# Shaping a nanobody against a polyhydroxyalkanoic acid system protein

The target, a polyhydroxyalkanoic acid system protein from unclassified Bacteroidota: MADVDITQPHAMSRANAKVAIERVAQDLEAQYGIPYHWDGDTLRFKGKGADGHLDVTDDAARLSIGLNFLLRNTVGADRIRREAEQMLEKHLAQEA

The starting nanobody: EVQLVESGGGLVQAGGSLRLSCVASGITIKNDLMAWYRQPPGNERDWVATILGKLTYYADSVKGRFTVSRDNAKNTLYLQMNSLEPEDTATYYCWDDDREIWGQGTLVTVSS

Co-folded model of the target and the binder:
Amino acid sequence: MADVDITQPHAMSRANAKVAIERVAQDLEAQYGIPYHWDGDTLRFKGKGADGHLDVTDDAARLSIGLNFLLRNTVGADRIRREAEQMLEKHLAQEA
Amino acid sequence: EVQLVESGGGLVQAGGSLRLSCVASGITIKNDLMAWYRQPPGNERDWVATILGKLTYYADSVKGRFTVSRDNAKNTLYLQMNSLEPEDTATYYCWDDDREIWGQGTLVTVSS
């Protein structure tokens, strides 16, 4: 089981959702050095104590993050969950 | 050739202050996930503080008294320790999580 699991609904096209998600991933790579790559509709990332993936469907993004010992015992999963939820909501959330 | 070297430890009276340094060589630590740990005599190594970019986090026992910071121009991580207590007596270690390396440690002794 991942330390963080989030499902964020979206009302965009799948293609537009992927563009929005990649912009976030690019910013995180530039700011913190976390590499990512796409595997179809799944964005995968590993680095800086976190690893995981984000699956994009036609109506949602599902994020799973595993934390290493340092991040789990310092920053903590609850803070990372809250920050990730806010980021996804900001970039993807629209009411139908 | 890649190493972290701590310095600045010593004997200090309770209520005093020390600043520890962790100088990195062979790598640039600018964006690394780094932490300070300490090992009190006869005890396990405990987490003290973590830094990633501009984000800093502290163990409850040191919050408000210790400050972790990074000087990129000097490739150095710092731990400013204020209002020291005898319970802060430990060997302090620098950890670079990206590289998975420890420093050799610097001893801090706080006398009452």

The site centred on the target's hydrophobic helical residues L70, L71, V75 and I80. Around them lay K48 and N68 in loops, and Q31, Y32, T74, R79 and E83 in helices. Numbering is sequential along each chain, without an antibody scheme.

A script chose the mutations, applying them to the best design so far, the current lead. All structures and changes in binding were computed, and none was checked by experiment.

## CDR2 and CDR1 at the hydrophobic patch

The first design carried L52W, replacing a CDR2 leucine that rested against target Y32. It scored above the starting nanobody and became the current lead. The tryptophan reached target A50, L71 and I80 and hydrogen-bonded to the backbone of K48. The pose shifted, costing some contacts but letting binder Y57 bond to target E83. An indole probably suited this spot by combining a broad nonpolar face with a hydrogen-bond donor.

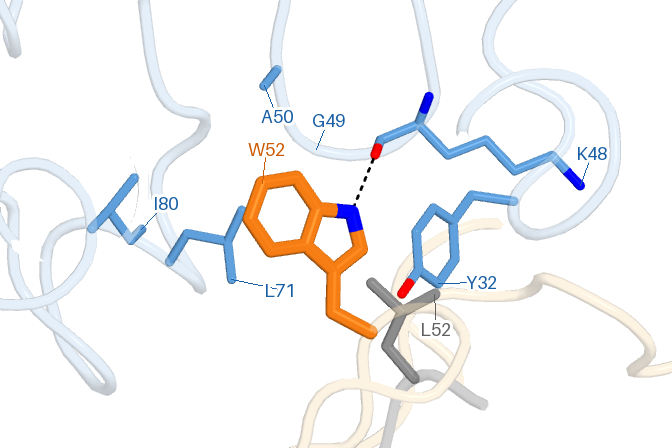
L52W with target Y32, K48, A50, L71 and I80, showing the old side chain in gray, the new in orange and target residues in blue. Dashes in these pictures mark polar contacts in a single prediction; only those that persist from model to model count as bonds in the text.

Next came L33Y with G53E. Binder L33 lay against target L70 and L71, while G53 grazed target Y32. Predicted affinity was far lower, and both mutations were dropped. No reliable pose emerged, so crowding by either larger side chain is only a guess.

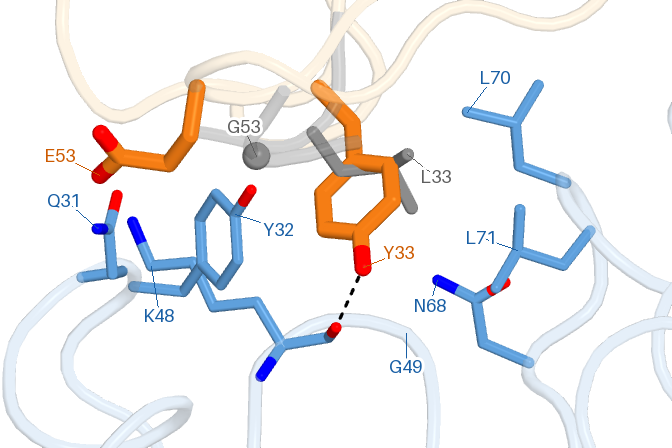
L33Y and G53E with target Q31, Y32, K48, G49, N68, L70 and L71.

## Aspartates facing the target's loops

D32L replaced a CDR1 aspartate that formed a salt bridge with target K48. The design was a poorer predicted binder and was set aside. Leucine still touched the lysine, but nonpolar contact apparently could not replace the attraction between opposite charges.

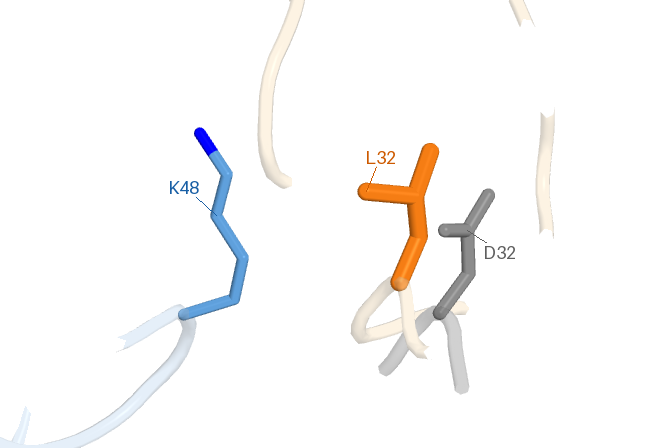
D32L beside target K48.

In CDR3, D97Y changed a residue that hydrogen-bonded to target N68 and leaned on L70. This design scored far below the current lead, which stayed in place. Without a trustworthy pose, there were no contacts to explain the drop.

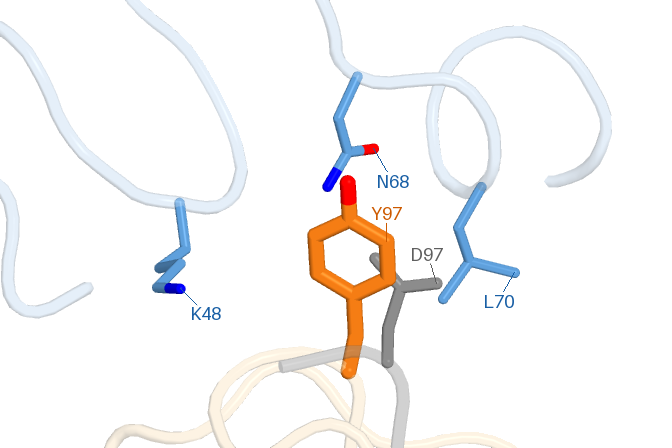
D97Y with target K48, N68 and L70.

## Around target L71

L33D and T50V were tried together. Binder L33 covered target L70 and L71, and T50 hydrogen-bonded to target T74 while touching V75. Predicted affinity was lower, so neither was kept. The aspartate only skimmed the target, the valine met target L70 and T74, and binder D32 lost its salt bridge. A charge beside two leucines was a plausible liability, though its effect was not isolated.

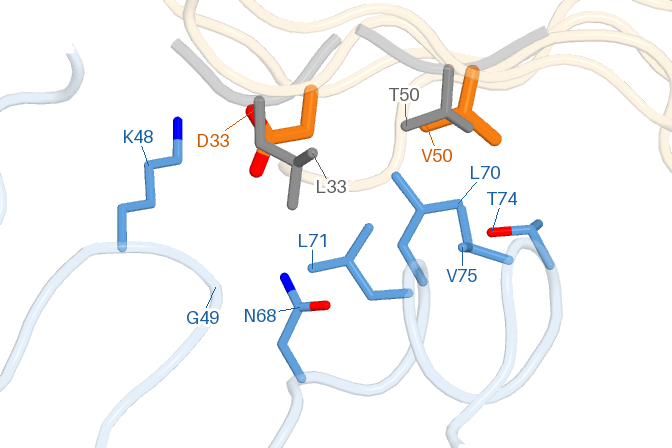
L33D and T50V with target K48, N68, L70, L71, T74 and V75.

W52D exchanged the tryptophan that contacted target A50, L71, I80 and the K48 backbone. The result was a poorer predicted binder, and tryptophan stayed. Aspartate merely brushed target G49, probably being too short and polar to fill this largely hydrophobic space.

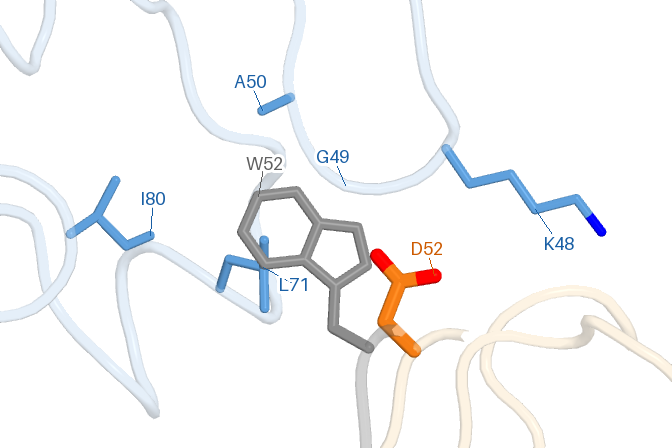
W52D with target K48, G49, A50, L71 and I80.

## The edges of the interface

Y58N in CDR2 and R99N in CDR3 altered two residues with no lasting target contact. The pair scored above the current lead and was carried forward. Binder N58 gained a hydrogen bond through its backbone to target R79, while N99 remained unengaged. A local backbone adjustment may have helped, but neither mutation could be credited alone.

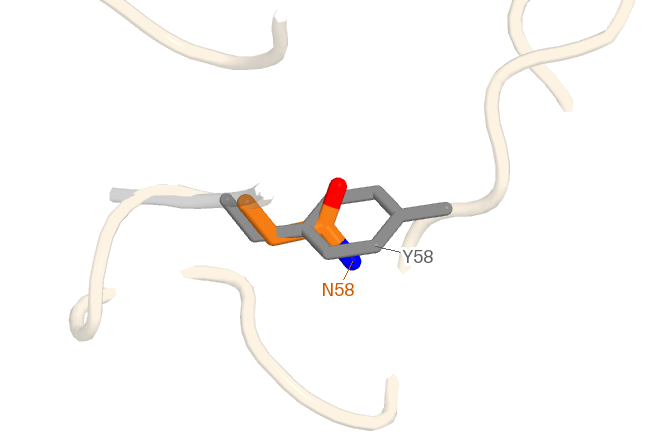
Y58N, with no target residue near enough to be drawn.

L55Q changed a CDR2 leucine in glancing contact with target Y32 and E83. Predicted affinity was higher, making this the current lead. Glutamine hydrogen-bonded to target Q31 and settled against Y32, and binder W52 picked up target I34. A flexible polar side chain seemed to match this rim better than leucine.

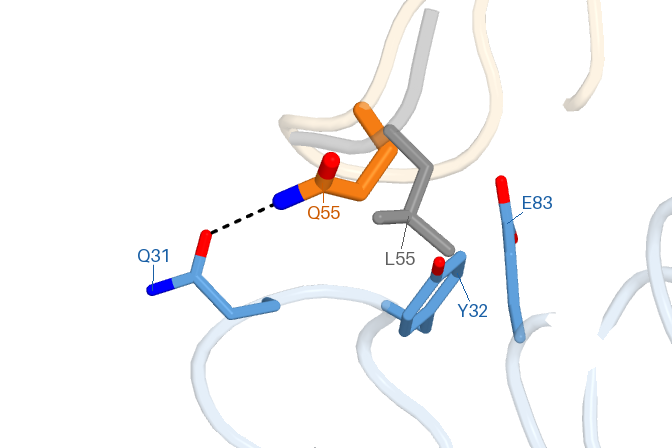
L55Q with target Q31, Y32 and E83.

## CDR3 and CDR2 against the helices

W95Y swapped one aromatic for another where CDR3 met target L70. Predicted affinity was about the same, and the current lead kept its tryptophan. Tyrosine also touched that leucine, suggesting that either ring could supply the contact.

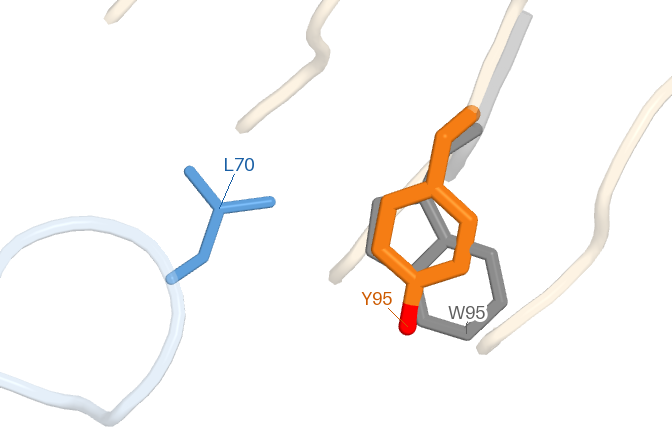
W95Y beside target L70.

Q55Y replaced the glutamine that bonded to target Q31 and lay against Y32. It scored below the current lead and was discarded. Tyrosine preserved both interactions, but binder T50 lost target V75, W52 lost target I34, and Y57 lost a hydrogen bond to target Y32. The bulkier ring may have unsettled its neighbours.

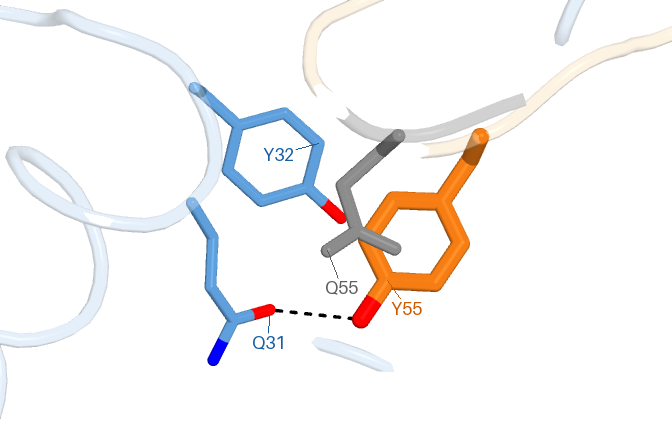
Q55Y with target Q31 and Y32.

## Hydrogen bonds and salt bridges around the patch

Another design combined Y57I and D97L. Binder Y57 hydrogen-bonded to target Y32 and E83 and lay across V75 and R79; binder D97 engaged target N68 and L70. This was a far poorer predicted binder and went no further. Isoleucine still touched target V75 and R79, and leucine touched target N68 and L70, but the hydrogen bonds at both positions vanished. Leaving those polar partners unpaired was the likely cost.

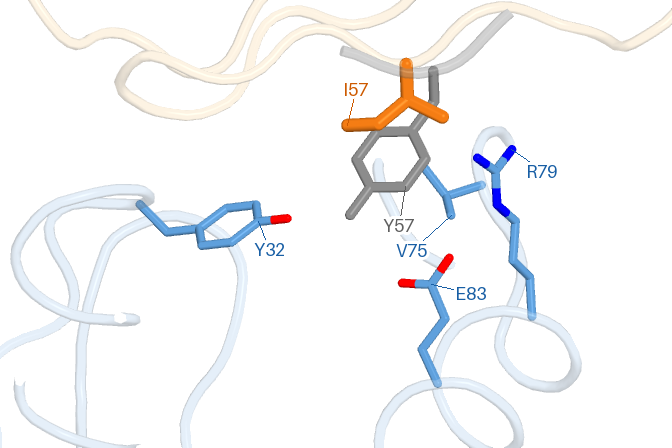
Y57I with target Y32, V75, R79 and E83.

T50A came with D98R. The threonine contacted target T74 and V75, and the aspartate formed a salt bridge with target K48. Predicted affinity was much lower, leaving the current lead unchanged. Alanine scarcely reached target V75, while arginine sat against K48 with no salt bridge. Lost packing and repulsion between positive charges could both have contributed.

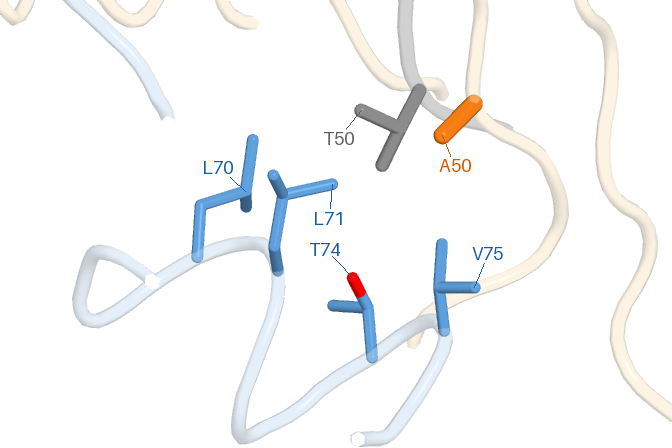
T50A with target L70, L71, T74 and V75.

D32S and Q55L changed the other salt-bridge partner of target K48 and the glutamine beside target Q31 and Y32. The design scored far below the current lead and was dropped. Serine made no stable contact, and leucine touched target Y32 without bonding to Q31. Both losses probably mattered, given the earlier single mutations at these positions.

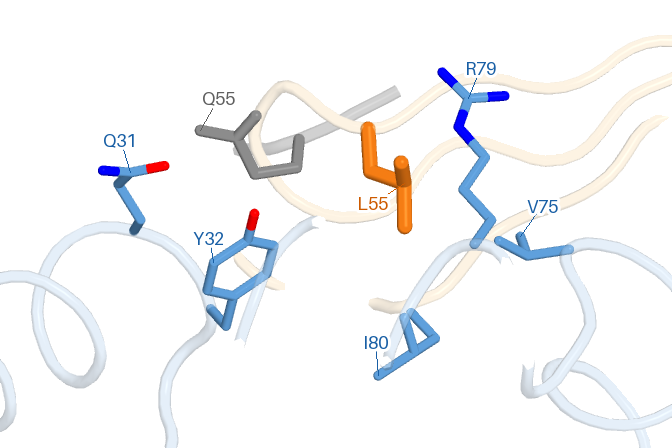
Q55L with target Q31, Y32, V75, R79 and I80.

## Around target L70 and V75

K30D was paired with T50L. Binder K30 grazed target K48, while T50 bonded to target T74 and touched V75. The design was a better predicted binder and became the current lead. Leucine gave up the hydrogen bond but spanned target L70, L71 and V75; the aspartate still only grazed K48. Fuller hydrophobic packing, a more compatible charge near the lysine, or both could explain the gain.

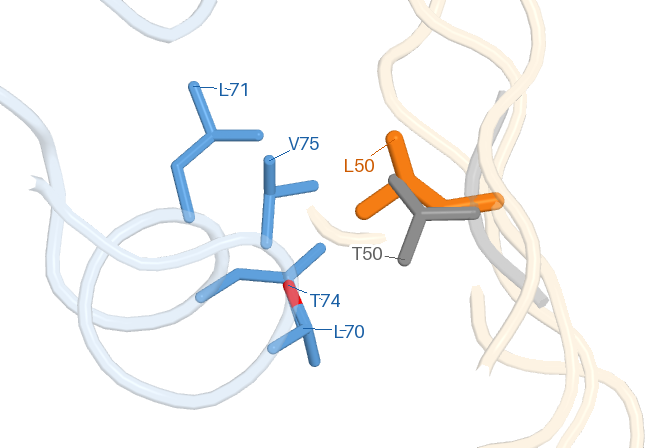
T50L with target L70, L71, T74 and V75.

L33I and Y57Q altered the leucine on target L70 and L71 and the tyrosine bonded to target Y32 and E83. Predicted affinity was far lower, and neither was retained. Isoleucine touched target K48 and L70 but missed L71. Glutamine met target V75 and bonded to R79, without the tyrosine's hydrogen bonds. Shape and reach seemed to matter even when some of the chemistry was conserved.

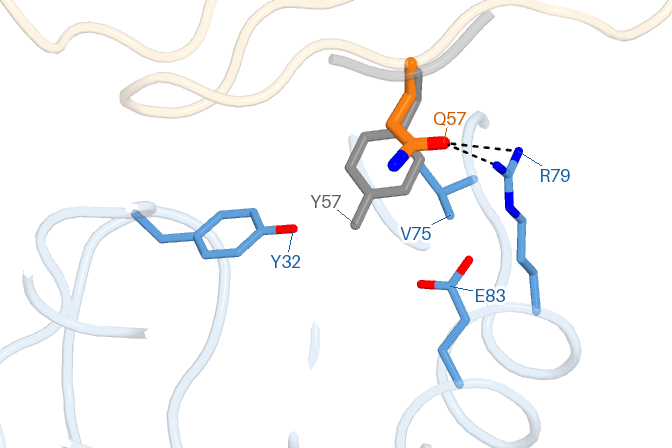
Y57Q with target Y32, V75, R79 and E83.

D97F replaced the aspartate that bonded to target N68 and touched L70. It scored below the current lead and was not adopted. Phenylalanine contacted both residues but offered no hydrogen bond. Together with the tyrosine and leucine designs, this suggested a preference for a small polar residue here.

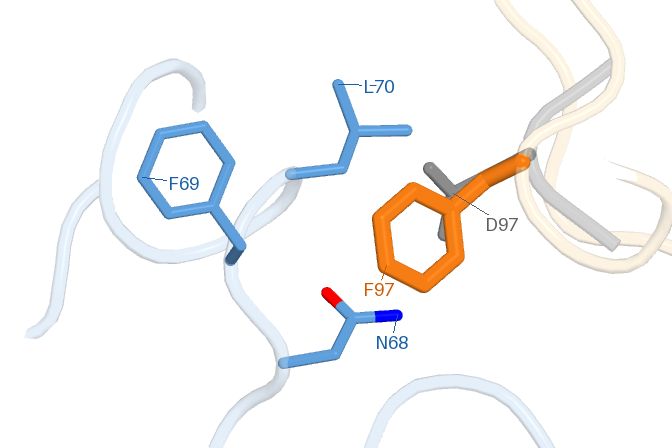
D97F with target N68, F69 and L70.

## The whole interface

The best design carried K30D, T50L, L52W, L55Q, Y58N and R99N. It was a far better predicted binder than the start, with a confidently modelled interface.

Its sequence: EVQLVESGGGLVQAGGSLRLSCVASGITIDNDLMAWYRQPPGNERDWVALIWGKQTYNADSVKGRFTVSRDNAKNTLYLQMNSLEPEDTATYYCWDDDNEIWGQGTLVTVSS

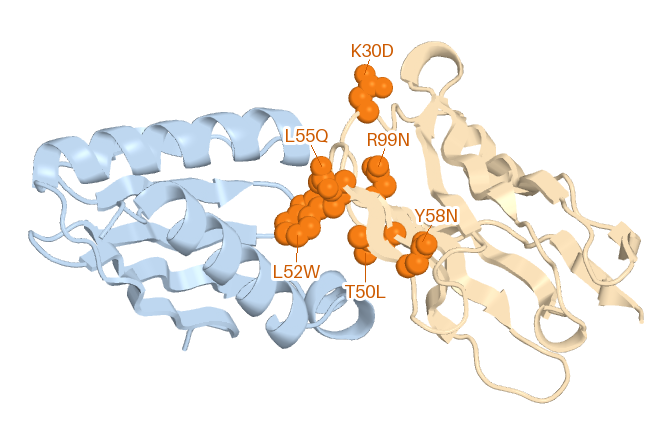
The final complex, with the target in pale blue, the binder in pale orange and side chains that differ from the start as orange spheres.

The predictions favored a hydrophobic centre, with binder L33 and L50 covering target L70, L71 and V75, and a large aromatic, W52, reaching target I80 and the K48 backbone. Binder position 95 accepted either tryptophan or tyrosine.

Around that centre, they favored matched polar partners: acidic D32 and D98 for target K48, compact D97 for target N68, slender Q55 for target Q31, and the ring and hydroxyl of Y57 for target Y32 and E83. The evidence at binder positions 33, 50, 57 and 98 was less direct, since they changed only in paired mutations.

By these predictions, a binder should avoid charges in the hydrophobic centre, positive charge beside target K48, bulky rings at its own positions 55 and 97, and trading the rim's salt bridges and hydrogen bonds for nonpolar contact alone.